The target is a glycosyltransferase family 2 protein from Bacteroides thetaiotaomicron: MYKIVDNTIKVKKVSIIIPIYGVELFIERCAISLFEQTLDDIEYIFVDDCTMDKSVQILQGIIAKYPQRKDNVFIIRHERNKGLASARKTGLKFVHGEYVAHCDSDDWVERNMYEYLYQEAISANADIVWCDYYRSDGKSKKNNFNEGTT

The starting binder is a nanobody, numbered sequentially along its chain: QVQLVESGGGLVQAGGSLRLSCAASGRTYRIIAMGWFRQAPGKERESVAAIDRVEGSTHYADSVKGRFTISRDNSKNTVYLQMNSLKPEDTAVYYCAAGRYYDYTNFTYFDYWGQGTQVTVSS

Backbone model:
Amino acid sequence: MYKIVDNTIKVKKVSIIIPIYGVELFIERCAISLFEQTLDDIEYIFVDDCTMDKSVQILQGIIAKYPQRKDNVFIIRHERNKGLASARKTGLKFVHGEYVAHCDSDDWVERNMYEYLYQEAISANADIVWCDYYRSDGKSKKNNFNEGTT
Amino acid sequence: QVQLVESGGGLVQAGGSLRLSCAASGRTYRIIAMGWFRQAPGKERESVAAIDRVEGSTHYADSVKGRFTISRDNSKNTVYLQMNSLKPEDTAVYYCAAGRYYDYTNFTYFDYWGQGTQVTVSS
């Protein structure tokens, strides 16, 4: 998670960019974990990289179950598959958070992860914060917070 | 809140042209897509054209392809609908719409609507 330094008005604490391509088997768990975060002041920027499966249909169904998040969910669509890096760049054009985070749509996050990252960033006046992370079949994450300034 | 104001409607002869404008104001940063819908008397509201504010992608209903062009200004807060080769069946109230999701066919995904502008095409 890193700080956005520009002249734009910041209306959220964190912007999460979530690229989507071919993740119909994973997007439900990912979206639920994102919408159940303990941090309230989040915007979610999903970038549909021209997926050919049911990923977006499934996501829309999950969004409907979280009316408290719905107004802060945005979906941008590519006309063709452009790859992960391009999808992240597209999401960056629409961010309104003080901090930006990237989340893989085939992954999930611990309920309090973004609250902890945000509190650490504010407490340390950091430009960038991260936690140590390992992926293992949906098992627990290790939360070691690290920080840096530029 | 976002406010949408349409202009440019009116009466025109078949084969003529009109240009509709829609200006967005307020919290315009929340808008992913802007577009035009129309409703003729006794008919359901239908999509006409839409544009993605982020990537600039466009879409058109089959009935207007090749005749209508949607575009935007440099600020991306104003969209235009250039309507050429107008037909009597194009007669309708035209509504500007804006939303947080680029799905031009489903009016329920558009959060903000203009008051509508009448377009009348005489034979």

Every structure and outcome here comes from prediction rather than from measurements of binding.

## Step 1: Arg100→Lys

The binder's Arg100, in CDR3, hydrogen-bonds to the target's Lys70 backbone, forms a salt bridge with Asp71 and rests against Phe74. What does Arg100→Lys do?

The model rates the variant less likely to bind and cannot place it reliably. Lysine keeps the charge, so arginine's broad, hydrogen-bonding tip probably matters too.

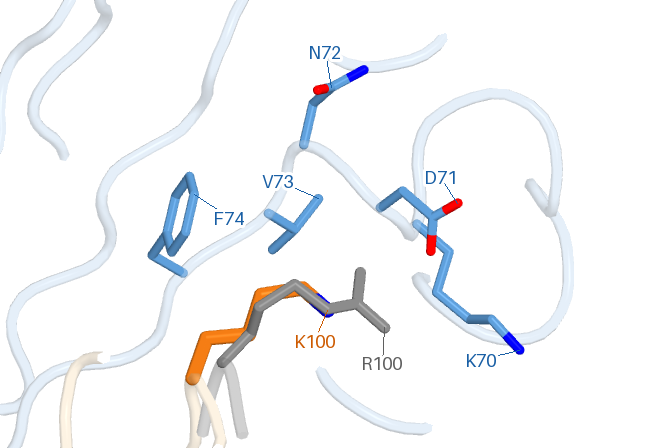
Arg100→Lys near target Lys70, Asp71 and Phe74, with the old side chain gray, the new one orange and target residues blue. Dashes in these pictures mark polar contacts in a single prediction; some don't hold up in repeat predictions, and the text doesn't count them.

## Step 2: Arg30→Leu

In CDR1, Arg30 hydrogen-bonds to the target's Asp71 backbone. How does Arg30→Leu fare?

Binding becomes less likely by the model, and no dependable pose emerges. Leucine's side chain cannot make that bond and may offer little in exchange.

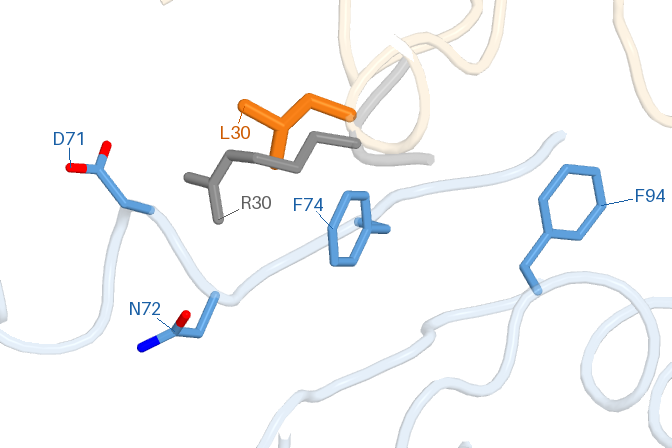
Arg30→Leu near target Asp71, Phe74 and Phe94.

## Step 3: Asp52→Gln

Asp52, in CDR2, only grazes the target's Ile76 and Arg77. What follows from Asp52→Gln?

This design is predicted to be more likely to bind and becomes the current lead. Gln52 hydrogen-bonds to the target's Arg77 backbone, plausibly because glutamine reaches farther and, unlike aspartate, can donate a hydrogen bond.

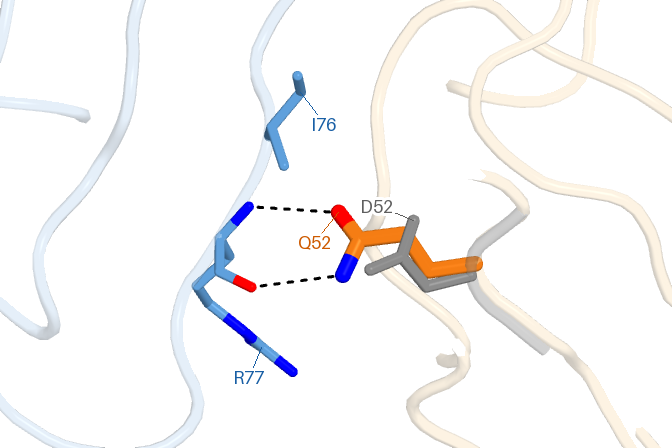
Asp52→Gln beside target Ile76 and Arg77.

## Step 4: Ile31→Trp/Tyr102→Gln

Ile31 brushes the target's Phe94, while Tyr102 lies against its Arg77. What happens with Ile31→Trp/Tyr102→Gln?

The model finds binding far less likely and offers no trustworthy arrangement. Added bulk at 31 or the missing ring at 102 could be responsible.

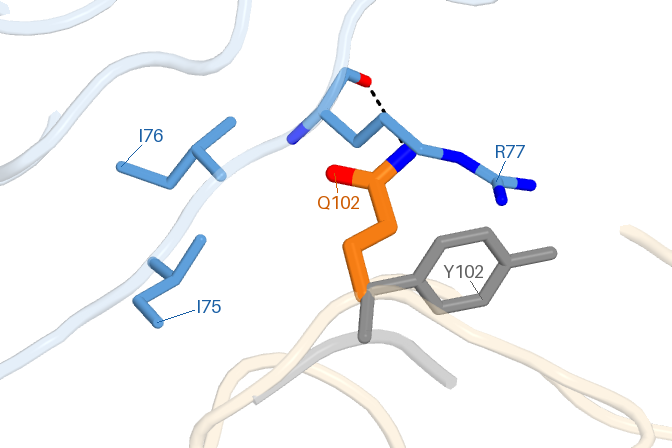
Tyr102→Gln near target Ile75, Ile76 and Arg77.

## Step 5: Tyr29→Arg/Ser57→Asp

Tyr29 rests on the target's Val11 and His96, and Ser57 hydrogen-bonds to its Glu79. How does Tyr29→Arg/Ser57→Asp compare with the current lead?

It is far less likely to bind, by the model, and its placement is uncertain. Aspartate may repel the target's Glu79, though the step does not isolate that effect.

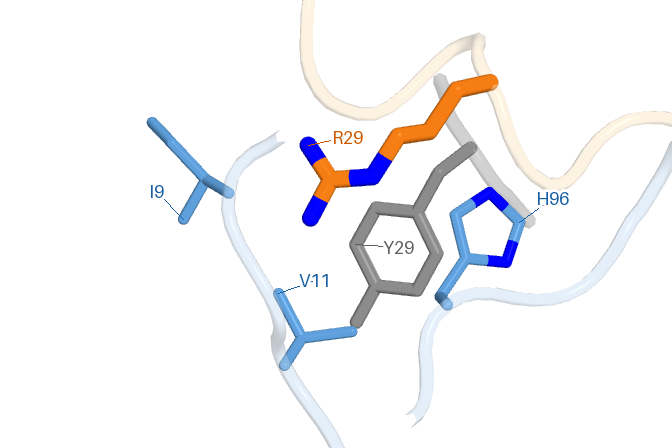
Tyr29→Arg near target Ile9, Val11 and His96.

## Step 6: Val54→Tyr/Tyr102→Lys

Val54 sits among the target's Ile76, Lys93 and Phe94, and Tyr102 meets its Arg77. What comes of Val54→Tyr/Tyr102→Lys?

The predicted likelihood of binding drops sharply, leaving no reliable pose. Tyrosine may crowd valine's space, or lysine may repel the target's Arg77.

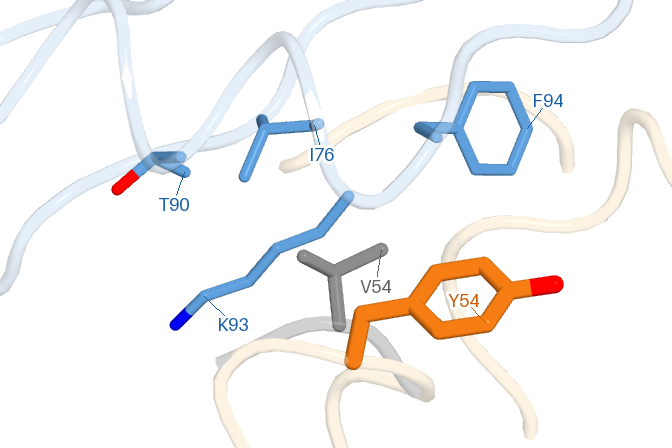
Val54→Tyr, laid onto the earlier design's pose, near target Ile76, Lys93 and Phe94.

## Step 7: Gln52→Glu

Gln52 hydrogen-bonds to the target's Arg77 backbone. Does Gln52→Glu, nearly identical in shape, make a difference?

It makes binding far less likely, according to the model, which cannot settle on a complex. Glutamate has the reach but, like aspartate, is charged and lacks a side-chain donor, suggesting that length alone is insufficient.

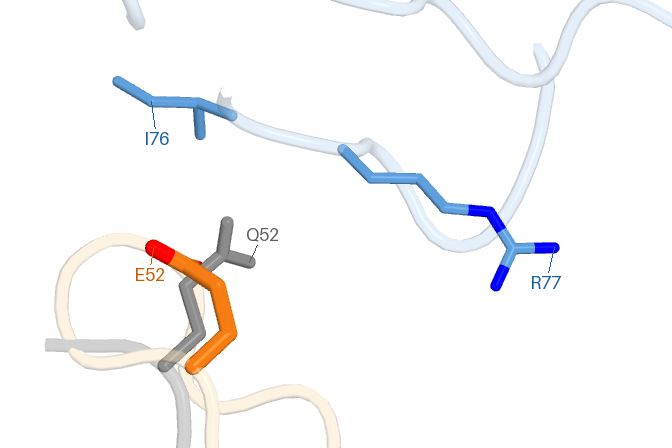
Gln52→Glu beside target Ile76 and Arg77.

## Step 8: Ile32→Phe/Val54→Asn

Ile32 contacts the target's Phe74, Ile76 and Phe94, the last two shared with the binder's Val54. What does Ile32→Phe/Val54→Asn do?

The pair is predicted to be much less likely to bind, with no credible placement. This hydrophobic patch may accommodate the larger ring or the polar amide poorly.

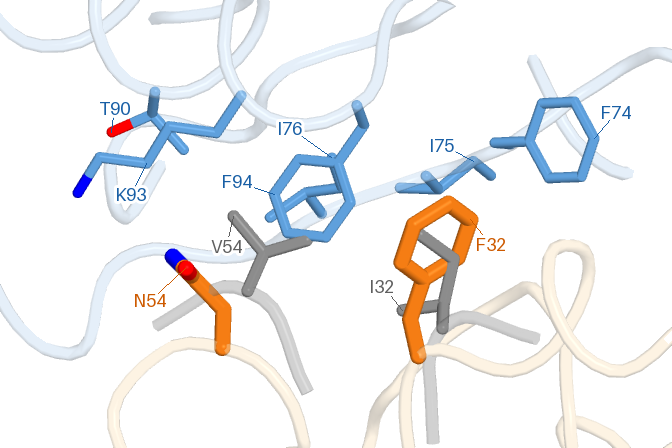
Ile32→Phe/Val54→Asn near target Phe74, Ile76, Lys93 and Phe94.

## Step 9: Glu55→Ile/Tyr101→Ile

Glu55 forms salt bridges with the target's Lys82 and Lys93 and contacts His78 and Thr90, while the binder's Tyr101 touches target Ile75. How does Glu55→Ile/Tyr101→Ile fare?

It is about as likely to bind, by the model, so the current lead stays. Ile55 meets the target's Ile76 and Phe94, and Ile101 keeps the Ile75 contact. New hydrophobic packing may offset the lost salt bridges.

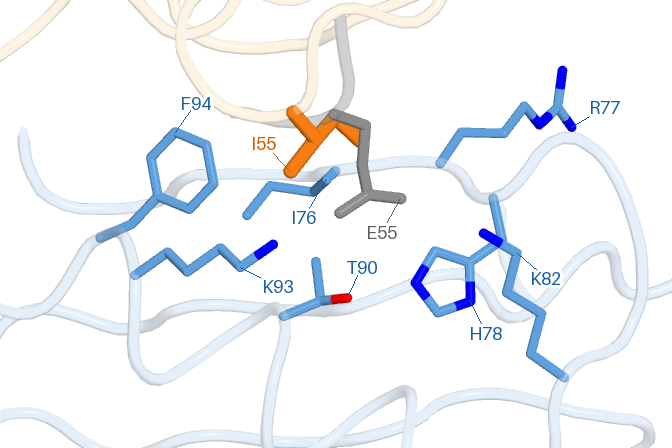
Glu55→Ile near target Ile76, Lys82, Lys93 and Phe94.

## Step 10: Arg100→Trp

Arg100 bonds to the target's Lys70 and Ile75 backbones and lies against Asp71 and Phe74. What about Arg100→Trp?

Modelled binding becomes far less likely, and the pose is unresolved. As with lysine, losing arginine's hydrogen-bonding geometry is a plausible cause.

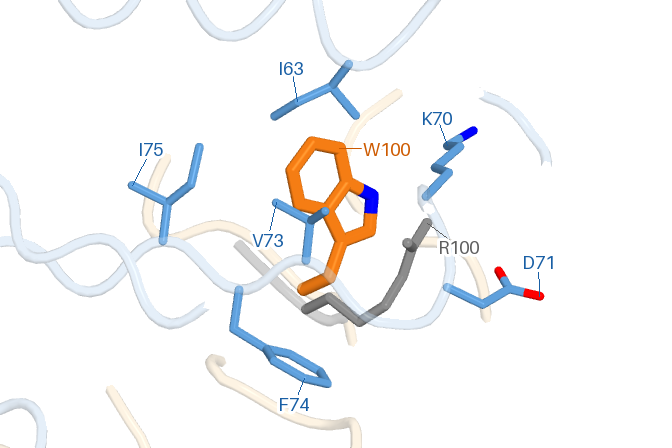
Arg100→Trp near target Lys70, Asp71, Phe74 and Ile75.

## Step 11: Arg30→Trp/Ile32→Val

Arg30 now has both a hydrogen bond and a salt bridge to the target's Asp71, and Ile32 covers its Phe74, Ile76 and Phe94. What follows from Arg30→Trp/Ile32→Val?

The model judges it more likely to bind, and both substitutions join the current lead. Trp30 leans on the target's Phe74, Val32 keeps all three hydrophobic partners, and Tyr102 gains a backbone bond to target Ile75. An aromatic ring may supply packing that leucine at 30 cannot, though neither substitution is tested alone.

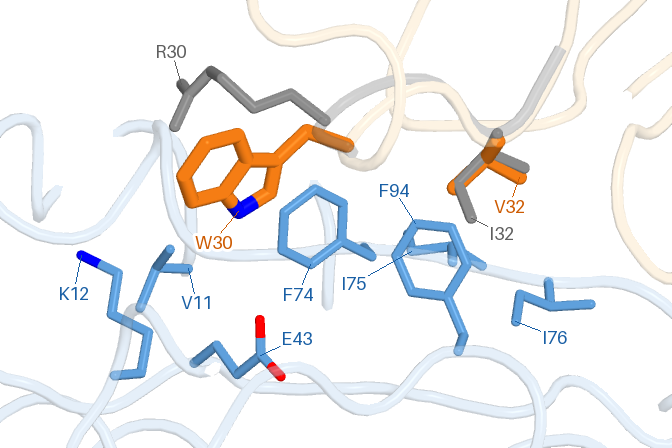
Arg30→Trp/Ile32→Val near target Val11, Phe74, Ile76 and Phe94.

## Step 12: Tyr29→Ser/Tyr101→Ile

Tyr29 contacts the target's Val11 and His96, while Tyr101 now spans its Val73, Phe74 and Ile75. What does Tyr29→Ser/Tyr101→Ile bring?

The predicted likelihood of binding rises, making this the current lead. Ser29 hydrogen-bonds to the target's His96, which Trp30 now also touches. Ile101 holds target Ile75, and Arg100 gains a bond to the target's Asp71 backbone. Smaller side chains may let their neighbors settle closer.

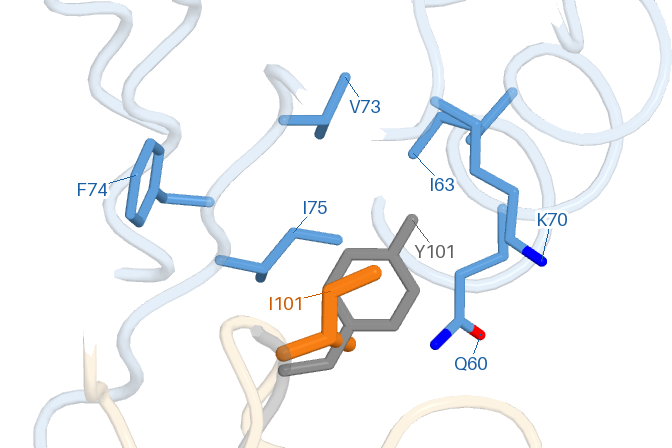
Tyr101→Ile near target Val73, Phe74 and Ile75.

## Step 13: Ser29→Leu/Glu55→Ile

Ser29 bonds to the target's His96, and Glu55 pairs with its Lys82. How does Ser29→Leu/Glu55→Ile compare?

It is less likely to bind, by the model. Leu29 only skims the target's Phe94 and His96, Ile55 meets its Ile76, and Arg100 loses the bond to its Asp71 backbone. The missing polar contacts may outweigh the new packing.

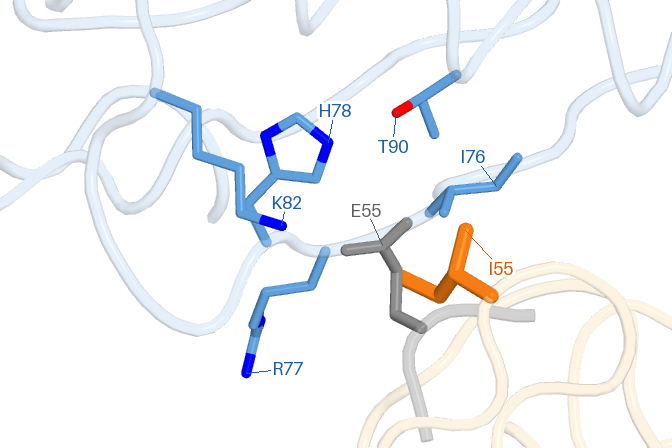
Glu55→Ile near target Ile76, His78 and Lys82.

## Step 14: Gln52→Tyr

Gln52 lies against the target's Arg77 and bonds to its backbone. What happens with Gln52→Tyr?

The model makes binding far less likely. Tyr52 keeps the bond and adds contact with target Ile76, while the binder's Val32 loses target Phe74. The ring may displace nearby packing, but the contacts hardly explain so large a drop.

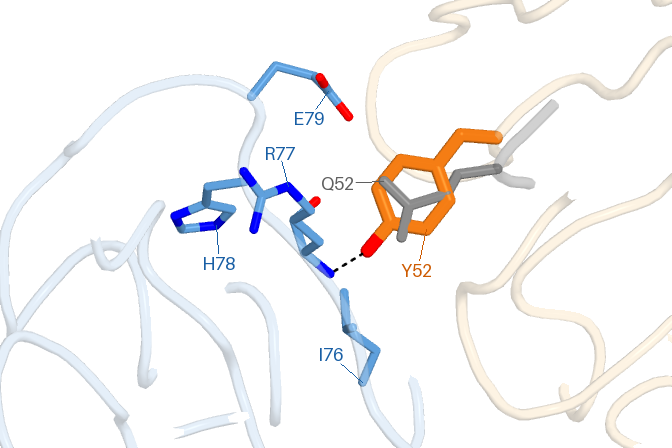
Gln52→Tyr near target Ile76, Arg77 and Glu79.

## Step 15: Arg27→Ser/Tyr102→Lys

Arg27 scarcely reaches the target's Val11, whereas Tyr102 rests on its Val56, Ile75 and Arg77. What comes of Arg27→Ser/Tyr102→Lys?

Binding is predicted to be much less likely, with no convincing complex. Both variants carrying Lys102 fare badly, hinting at repulsion from target Arg77, although each includes another substitution.

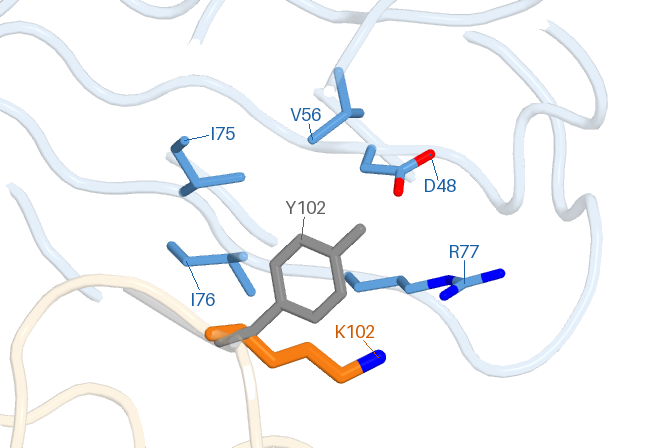
Tyr102→Lys near target Val56, Ile75 and Arg77.

## Step 16: Ser29→Trp/Tyr102→Phe

Ser29 bonds to the target's His96, and Tyr102 pairs backbone to backbone with its Ile75. What does Ser29→Trp/Tyr102→Phe change?

The modelled likelihood of binding is essentially unchanged, and the current lead stands. Trp29 takes over the target's Val11 and His96 from the binder's Trp30, while Phe102 retains the backbone bond. Gains and losses may simply cancel.

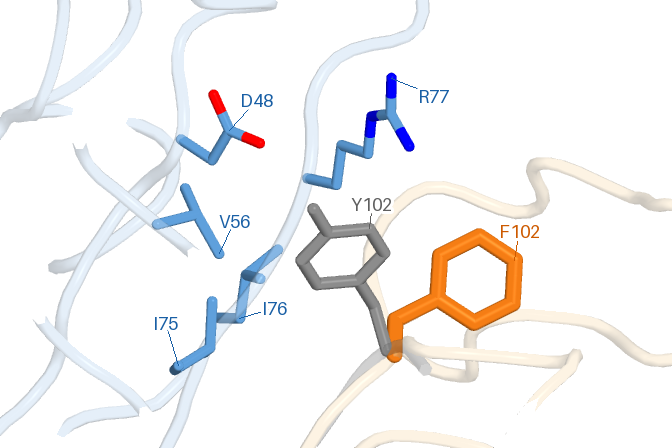
Tyr102→Phe near target Val56, Ile75 and Arg77.

## Step 17: Arg100→Lys/Ile101→Leu

Arg100 now bonds to the target's Lys70, Asp71 and Val73 backbones and forms a salt bridge with Asp71, while Ile101 touches target Ile75. How does Arg100→Lys/Ile101→Leu fare?

By the model, it is far less likely to bind. Of those polar contacts, Lys100 keeps only the Asp71 backbone bond, while Leu101 spreads across target Val73, Phe74 and Ile75. Given step 1, losing arginine is the likelier cause.

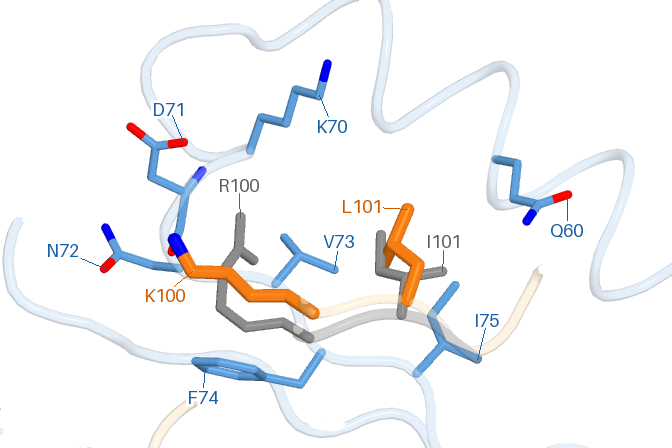
Arg100→Lys/Ile101→Leu near target Lys70, Asp71, Val73 and Ile75.

## Step 18: Glu55→Val/Tyr102→Pro

Glu55 pairs with the target's Lys82, and Tyr102 shares a backbone bond with its Ile75. What results from Glu55→Val/Tyr102→Pro?

Predicted binding becomes less likely. Val55 touches the target's Ile76 and Pro102 contacts its Ile75 and Arg77, but both earlier links disappear. Proline has no backbone NH to donate, which may contribute.

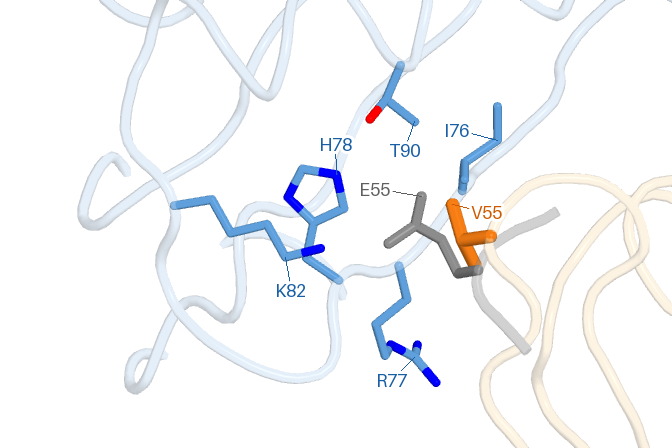
Glu55→Val near target Ile76, His78 and Lys82.

## What the predictions favor

The best design comes from step 12 and carries Tyr29→Ser/Arg30→Trp/Ile32→Val/Asp52→Gln/Tyr101→Ile. The model finds it far more likely to bind than the starting nanobody, with moderate confidence in the interface.

Its sequence is: QVQLVESGGGLVQAGGSLRLSCAASGRTSWIVAMGWFRQAPGKERESVAAIQRVEGSTHYADSVKGRFTISRDNSKNTVYLQMNSLKPEDTAVYYCAAGRIYDYTNFTYFDYWGQGTQVTVSS

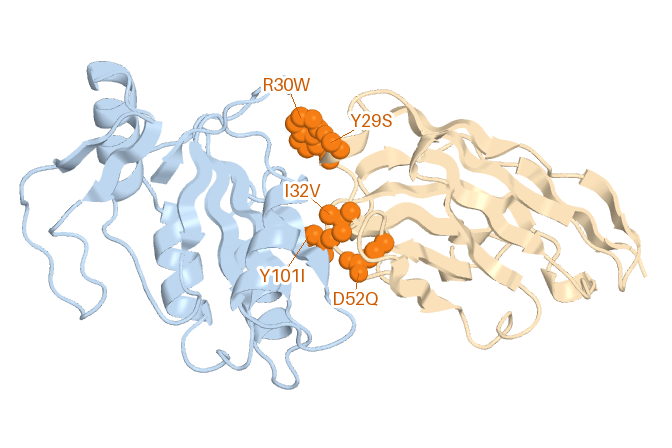
The final complex, with the target pale blue, the binder pale orange and side chains that differ from the start as orange spheres.

The clearest preferences involve bonds to the target's backbone. The predictions favor arginine at binder position 100, reaching target Lys70, Asp71 and Val73, and glutamine at 52, reaching target Arg77.

The other preferences rest on paired substitutions and are less certain. The binder's Trp30, Val32 and Val54 cover the target's hydrophobic patch around Phe74, Ile76 and Phe94, while Ile101 and an aromatic residue at 102 lie along target Ile75. The binder's Ser29 and Glu55 add polar contacts but appear more negotiable.

The predictions argue against replacing Arg100 or putting an acid or a bulky ring at 52. More tentatively, they discourage large rings at 31, 32 and 54, an acid at 57, and giving up the ring at 102.